Recognition of a bacterial single-stranded DNA-binding protein by a minibinder

A surface that mixes exposed backbone, aromatic rings and charges of both signs asks a partner to satisfy several kinds of chemistry at once. The target here, a bacterial single-stranded DNA-binding protein, presented such a surface across its strands and loops to a minibinder of 74 residues.

Target sequence: MAGSVNKVIIIGNLGQDPEIRNFDNGGKVANLSVATSETWKDRNTGERRERTEWHRVAIFNTALVGLAEQYLKKGSKVYLEGQLETRKWQDQSGQDRYTTEVVLRPYNGEMTFLDGKGDGGQDQAANPAPAPAGKDHDDEIPF

Starting binder: SEHMFFFELKRGRARIRRALLRLLRRLQSMGYEAAIWVEELLDGGYYLFARVEDASKELVREIIEFLSRLVARQ

The predicted pose of the binder on its target:
Amino acid sequence: MAGSVNKVIIIGNLGQDPEIRNFDNGGKVANLSVATSETWKDRNTGERRERTEWHRVAIFNTALVGLAEQYLKKGSKVYLEGQLETRKWQDQSGQDRYTTEVVLRPYNGEMTFLDGKGDGGQDQAANPAPAPAGKDHDDEIPF
Amino acid sequence: SEHMFFFELKRGRARIRRALLRLLRRLQSMGYEAAIWVEELLDGGYYLFARVEDASKELVREIIEFLSRLVARQ
């Protein structure tokens, strides 16, 4: 739709190691918790004040997930570009709940590591489990 | 061991939900611990998640093929 923008830019630090989930059908997702901080001087007291906001980030770009798994850890500084997406889910009581995240999709997200001197960790990407044998048509369950 | 599956869908709620319910019932009737759930995006899309414990490699492949066909028909 022409005439709208949904773009979020964050520079911040991770509050914990990335949570990585690998799917047997080949996809990956990384979940980050990213802190941004603001400081200012209180007009009345002259004291320094600080406010920290925590942002939920979901990365669905498989290449970026691999890089996040390999290079990001608690405390890592990162530049992110993504979009706000809100999802609806039901909790254990059946109540509707809404979660808003910054989402990095394959074609609409960017990530840059800002800890250049600290890069050097080594992680391996997980592979999906092998496919089972068997076939069926339409909506029929093959097993 | 845990096996997980993820798909992003644009539409097709009723047909997909029915097929997923049948898959879940089948897995449970075979004795597997399994779960399937859907998270609705406010822009109209959906995230689909499925999980099964201790499935054989052959069963995992069959599940992947079934879900792929189900999604492709949308």
């Amino acid at each position: 739709m022409a005439g709208s923008v949904n773009k979020v830019i964050i520079i911040g630090n991770l509050g914990q190691d990335p949570e990585i989930r690998n799917f047997d059908n080949g996809g990956k997702v990384a979940n980050l918790s990213v802190a941004t901080s603001e400081t200012w001087k209180d007009r009345n007291t002259g004291e320094r004040r600080e406010r920290t906001e925590w942002h939920r980030v979901a990365i669905f770009n498989t290449a970026l997930v691999g890089l996040a798994e390999q290079y990001l850890k608690k405390g890592s500084k990162v530049y992110l570009e993504g979009q706000l997406e809100t999802r609806k889910w039901q909790d254990q009581s059946g109540q509707d709940r809404y979660t808003t995240e910054v989402v990095l999709r394959p074609y609409n997200g960017e990530m840059t590591f800002l800890d250049g001197k600290g890069d050097g960790g080594q992680d391996q990407a997980a592979n999906p489990a092998p496919a089972p044998a068997g076939k069926d048509h339409d909506d029929e369950i093959p097993f | 061991s845990e096996h997980m599956f993820f798909f992003e869908l644009k539409r097709g709620r009723a047909r997909i939900r029915r097929a997923l319910l049948r898959l879940l019932r089948r897995l449970q009737s075979m004795g597997y611990e399994a779960a399937i759930w859907v998270e609705e995006l406010l822009d109209g899309g959906y995230y689909l998640f499925a999980r099964v414990e201790d499935a054989s490699k052959e069963l995992v492949r069959e599940i992947i093929e079934f879900l792929s066909r189900l999604v492709a028909r949308q």

All structures and outcomes described here were computed, by predicting each complex and evaluating its interface, and none was measured. Each mutant was made from the best design so far, called the parent, and compared with it.

In the starting model, the binder's first strand lay along target Phe23, Asp24 and Asn25. Its second strand and the following loop met target Thr86, Arg87 and Lys88, while its two helices touched the target's C-terminal tail, from Asp138 to Phe143.

The first mutant combined E62D and I63H and, according to the prediction, bound worse than the parent. Binder Glu62 and Ile63, in the second helix, had both rested against target Phe143. One swap shortened an acid and the other put a polar ring in place of a hydrocarbon, and the complex could no longer be modelled with confidence. A loss of nonpolar packing was a plausible cause, but the two effects could not be separated.

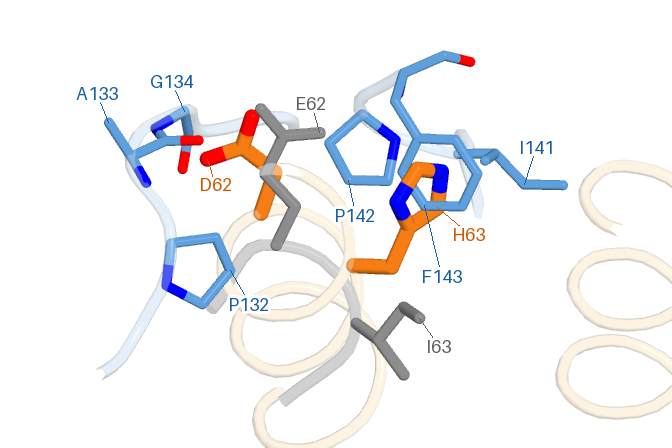
E62D and I63H laid onto the parent's pose near target Ile141, Pro132, Pro142 and Phe143, with old side chains in gray, new ones in orange and target residues in blue. In every panel, a dashed line is a polar contact in that particular model; some don't hold up in repeat predictions, and the text doesn't count them.

Predicted binding was essentially unchanged by L59M. Binder Leu59, also in the second helix, had touched target Phe143, whereas the more flexible methionine made no lasting contact. That particular link to the tail therefore seemed to be worth little, and the parent was retained.

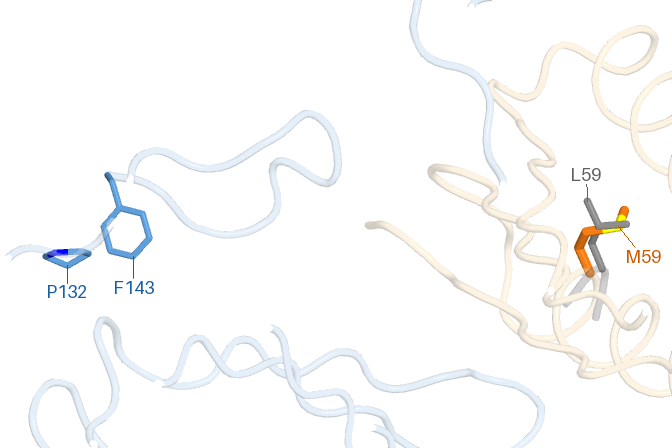
L59M beside target Pro132 and Phe143.

The model suggested that E39K with E65D hindered recognition. Binder Glu39, in the second strand, had lain against target Arg87 and formed a salt bridge with it, while Glu65 in the second helix had no regular partner on the target. The mutant found no reliable placement. Setting a lysine opposite an arginine was the likelier cause, although aspartate may also have weakened the helix.

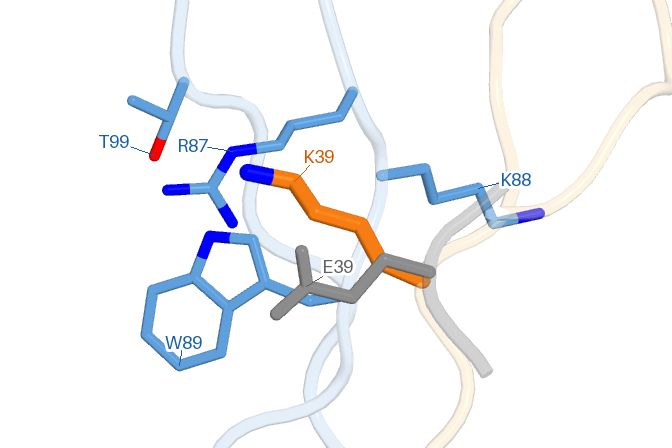
E39K laid onto the parent's pose, with target Arg87, Lys88, Trp89 and Thr99.

The mutant carrying G12E and R13P was predicted to bind better than the parent. Neither loop position held a steady contact with the target before or after. The binder shifted, however, bringing its Ile36 against target Phe143 and its Trp37 against target Ile141. Removing a glycine and adding a proline both restrict a backbone, so a stiffer loop may have helped. Both swaps were carried forward in the new parent.

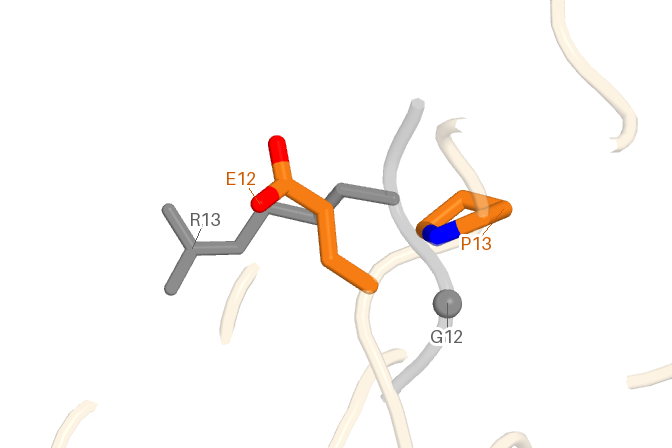
G12E and R13P, with no target residue near enough to be drawn.

Computed binding stayed about the same with F7Y. Binder Phe7, in the first strand, leaned on target Asn25, and tyrosine did likewise, with no evident benefit from its hydroxyl. The tail contacts of binder Ile36 and Trp37 disappeared without a clear penalty, which cast doubt on them as the source of the preceding gain. The swap was not kept.

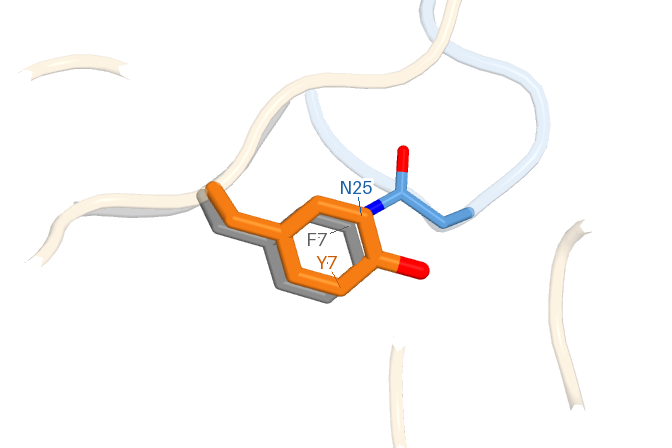
F7Y next to target Asn25.

In the model, F6L together with I36V weakened recognition. Binder Phe6, in the first strand, had nestled against target Phe23 and Phe60. Leucine kept both neighbours and the backbone hydrogen bond to target Asn25, but the pose shifted, and binder Val36 and Trp37 lost touch with the tail. Since F7Y had shed those tail contacts harmlessly, suspicion fell on leucine as a poorer partner for aromatic rings, though an internal effect of valine remained possible.

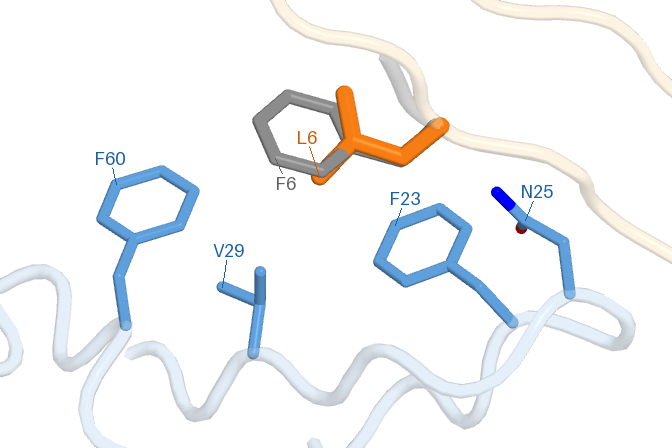
F6L among target Phe23, Asn25, Val29 and Phe60.

According to the prediction, L21E bound much as the parent did, and it was set aside. Neither residue at this first-helix position engaged the target. In a shifted pose, binder Arg22 formed a salt bridge with target Asp139 and binder Leu23 met target Ile141 and Phe143, while binder Ile36 and Trp37 let go. One way of holding the tail appeared to serve about as well as another.

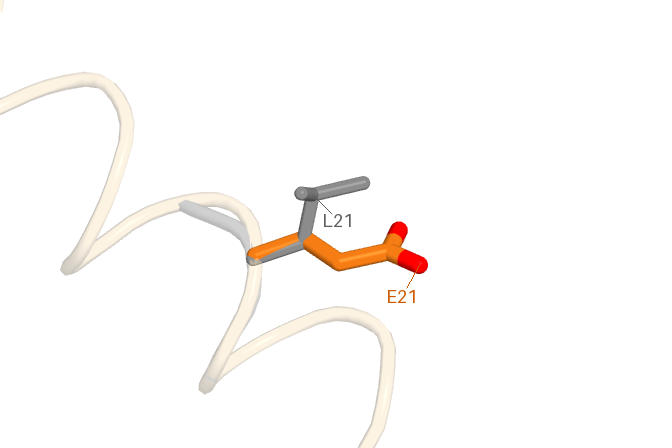
L21E with the parent laid onto the new pose and no target residue within drawing range.

Modelled binding was impaired by M4G. Binder Met4, in the first strand, had laid its side chain on target Phe23 while its backbone hydrogen-bonded to target Asp24. Glycine preserved the hydrogen bonding but offered nothing to cover the ring, and the tail contacts of binder Ile36 and Trp37 also lapsed. Backbone pairing apparently supplied only part of this position's value, and glycine may have loosened the strand too.

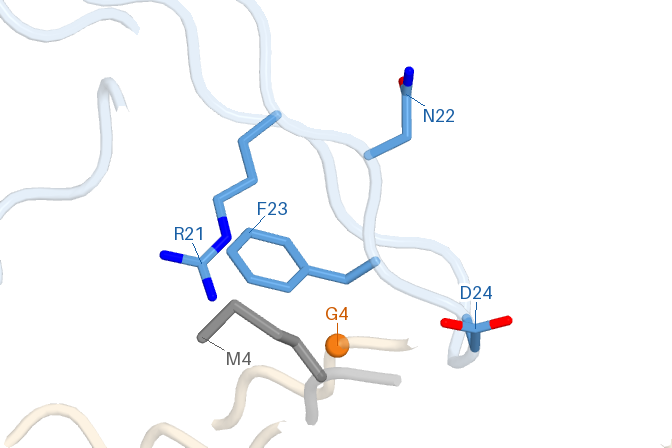
M4G alongside target Arg21, Asn22, Phe23 and Asp24.

The model indicated that S68D had no appreciable effect on recognition. Neither serine nor aspartate at this second-helix position made a persistent target contact. Binder Phe5 gained a contact with target Asn25, but this brought no clear advantage, and the parent stood.

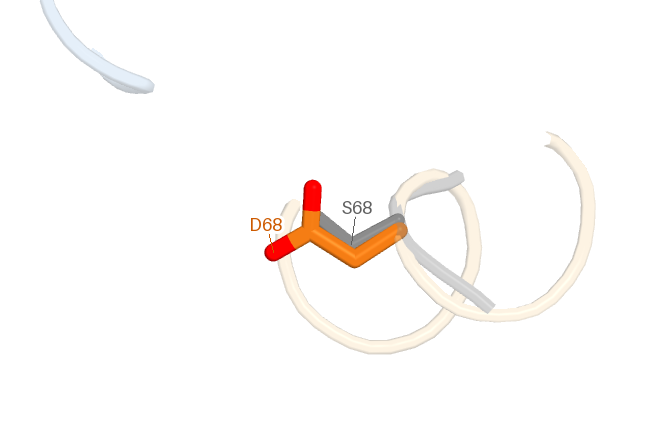
S68D, with no target residue close enough to appear.

F5R was predicted to bind far worse than the parent. Binder Phe5 had rested on target Asp24 from within the first strand, and with arginine there no dependable arrangement of the complex emerged. The lost contact alone hardly explained so large an effect. The ring may also have supported the binder's own fold, a task poorly suited to a charged side chain.

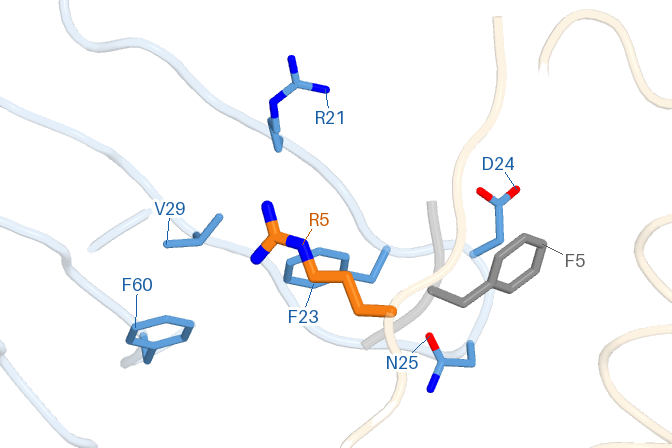
F5R laid onto the parent's pose near target Arg21, Phe23, Asp24, Asn25 and Phe60.

Predicted binding was severely impaired by L41E with I64N. Binder Leu41, in the second strand, had lain against target Arg87, and binder Ile64, in the second helix, against target Asp24 and Asn25. With both made polar, the binder's position became uncertain. The pair removed hydrocarbon from separate parts of the interface, and either swap or both could have been responsible.

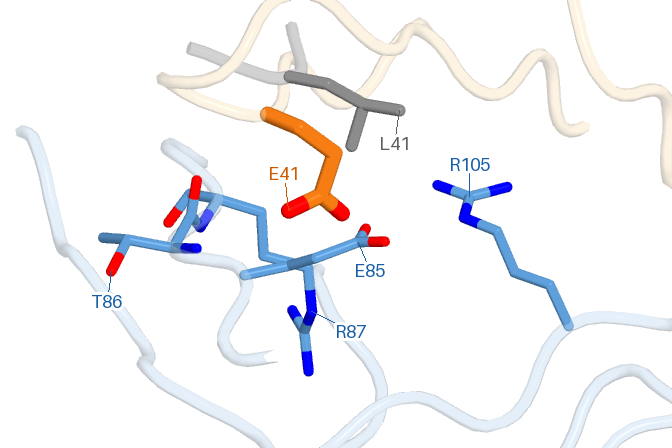
L41E with target Glu85, Thr86, Arg87 and Arg105.

The model suggested that M4K hindered recognition. Lysine retained methionine's contact with target Phe23 and the backbone hydrogen bonds to target Asp24, but it brought a positive charge close to target Arg21. Elsewhere, binder Glu39 ceased to pack against target Arg87. Charge repulsion offered a reasonable explanation, and together with M4G the result pointed to a preference for a sizeable, uncharged side chain here.

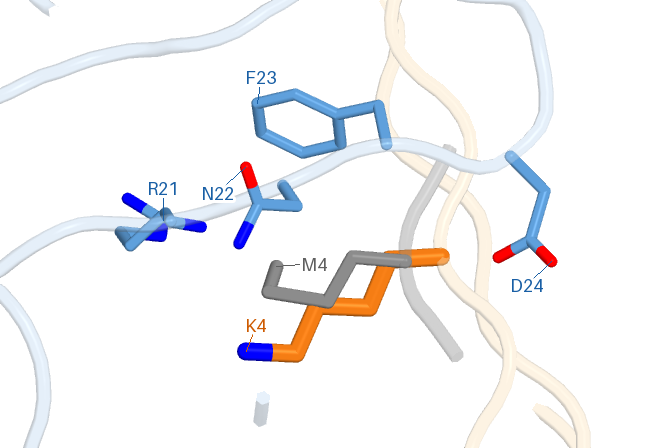
M4K beside target Arg21, Asn22, Phe23 and Asp24.

The F6D and E40D mutant bound far worse than the parent in the prediction. Binder Phe6 had contacted target Phe23 and Phe60, and binder Glu40 had paired its backbone with that of target Lys88. No trustworthy pose was obtained for the mutant. Aspartate could in principle preserve the backbone bond at position 40, so the cost of pressing a carboxylate against aromatic rings at position 6 seemed the stronger explanation.

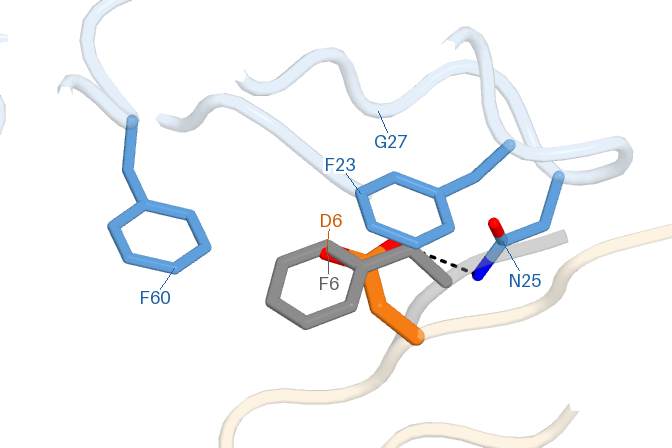
F6D near target Phe23, Asn25, Gly27 and Phe60.

Computed binding was little changed by L41K with V60R. Binder Lys41 gave up leucine's contact with target Arg87 and sat near the like charge of target Arg105. In the second helix, binder Arg60 formed a salt bridge with target Asp24, which valine had simply touched. Binder Ile36 and Trp37 again released the tail. A favourable charge pair may have offset an unfavourable one, or both may have mattered little. Neither swap was kept.

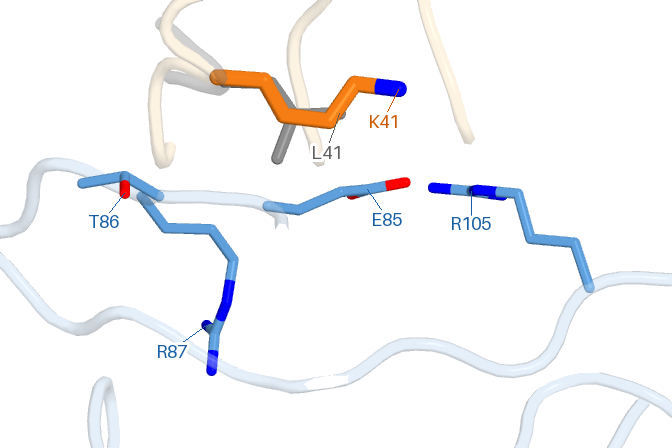
L41K among target Glu85, Thr86, Arg87 and Arg105.

In the model, L42P greatly hindered recognition. Binder Leu42, in the loop after the second strand, had made a backbone hydrogen bond with target Thr86 and fitted against target Thr86 and Tyr98. The proline mutant could not be placed with any assurance. Proline lacks an amide hydrogen and constrains the chain, so it probably disrupted the backbone pairing as well as the side-chain fit.

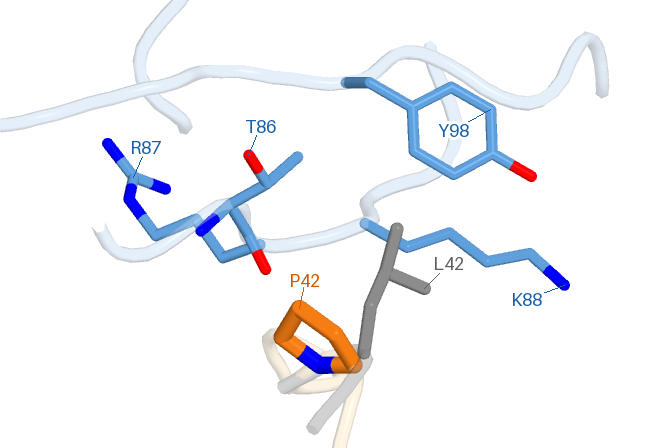
L42P with target Thr86, Arg87, Lys88 and Tyr98.

According to the prediction, D43G bound far better than the parent. Neither residue at this loop position made a lasting target contact, and the other changes were losses: binder Ile36 left target Phe143, and binder Leu41 left target Arg87. The contacts thus did not explain the gain. Glycine allows backbone angles that are costly for other residues and may have eased the turn beside binder Leu42. The swap joined G12E and R13P in the new parent.

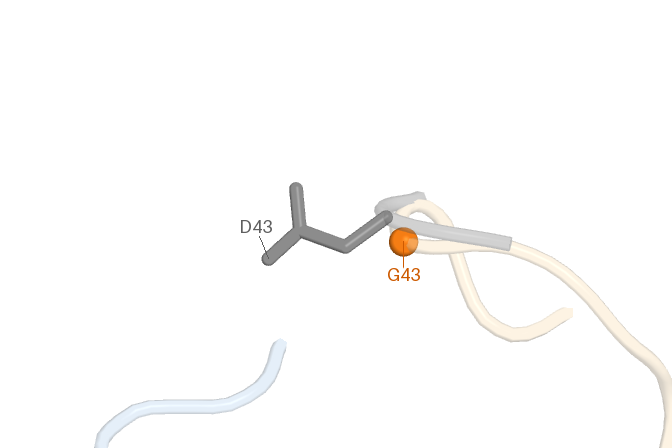
D43G, with no target residue near enough to be shown.

Modelled binding was greatly impaired by F5Y with F6G. Binder Tyr5 kept the contact that phenylalanine had made with target Asp24. Binder Gly6 kept the backbone hydrogen bond to target Asn25 but lost the packing against target Phe23 and Phe60. Leaving those rings uncovered was the likelier cause, in keeping with the other mutants at position 6, although a cost from the tyrosine could not be excluded.

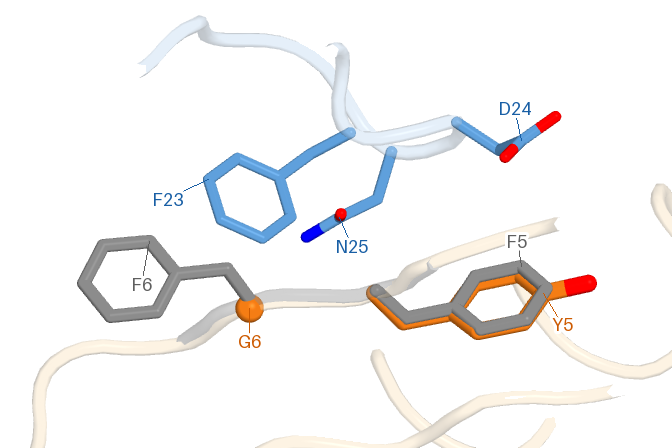
F6G and F5Y near target Phe23, Asp24 and Asn25, with the parent laid onto the new pose.

The model suggested that M4S with E40N strongly hindered recognition. Binder Ser4 still touched target Phe23 and hydrogen-bonded to target Asp24, and binder Asn40 still paired with the backbone of target Lys88. Binder Tyr47 even gained a contact with target Arg87, so the contacts gave little account of the loss. Serine presumably covered less of the ring than methionine had, and removing an acid near the target's basic residues may have added to the cost.

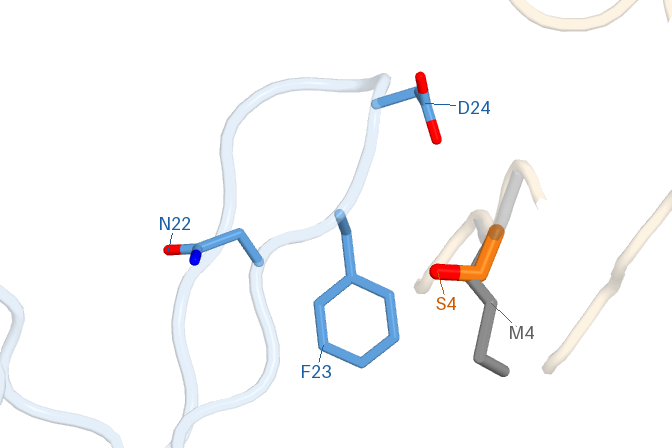
M4S beside target Asn22, Phe23 and Asp24, with the parent laid onto the new pose.

The mutant bearing L21R and L42F was predicted to bind worse than the parent. Binder position 21 remained without a steady target partner, and binder Phe42 reproduced leucine's backbone bond to target Thr86 and its contacts with target Thr86 and Tyr98. The bulkier ring may have fitted less comfortably, or arginine may have disturbed the first helix. The unchanged contacts did not decide the matter.

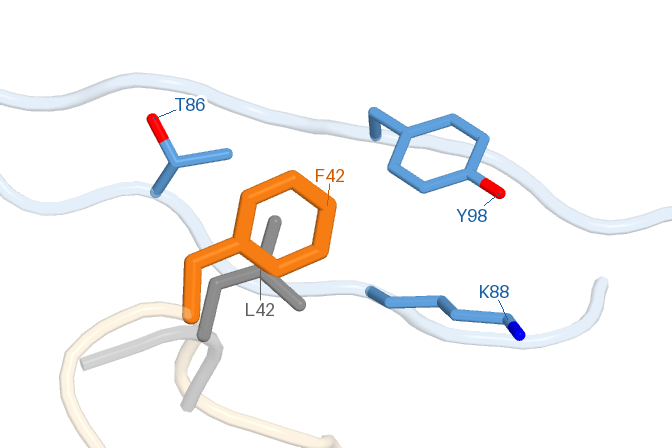
L42F against target Thr86, Lys88 and Tyr98.

The best design overall carried G12E, R13P and D43G. It ranked far above the starting binder in predicted binding, and its interface was modelled with confidence.

Final binder: SEHMFFFELKREPARIRRALLRLLRRLQSMGYEAAIWVEELLGGGYYLFARVEDASKELVREIIEFLSRLVARQ

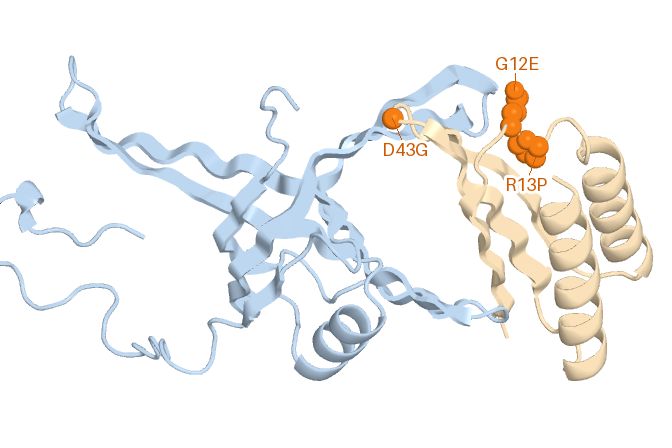
The whole final complex, with the target in pale blue, the binder in pale orange and the side chains that differ from the start as orange spheres.

Taken together, the predictions favoured a binder that paired its backbone with the target in two regions and supported that pairing with suitable side chains. In the first, binder residues His3 to Phe7 ran along target Phe23 to Asn25, backed by binder Phe49, Val60 and Ile64. Position 4 did best with the long, uncharged methionine, and position 5 strongly preferred phenylalanine to arginine. Position 6 appeared to need an aromatic ring against target Phe23 and Phe60, although it was never changed alone.

In the second region, binder Glu40 and Leu42 paired with the backbone of target Lys88 and Thr86, with leucine the best-ranked side chain against target Tyr98. Binder Glu39 and Glu8 supplied acids for target Arg87 and Arg105, and binder Tyr47 linked target Phe60 and Arg105. Contacts with the target's tail came and went, and the final interface had none.

The predictions argued against glycine or new charges at binder positions 4 to 6, proline at position 42 and, less certainly, a positive charge at position 39. They favoured keeping the main contact residues intact and adjusting the binder's loops, where the gains probably came from backbone shape.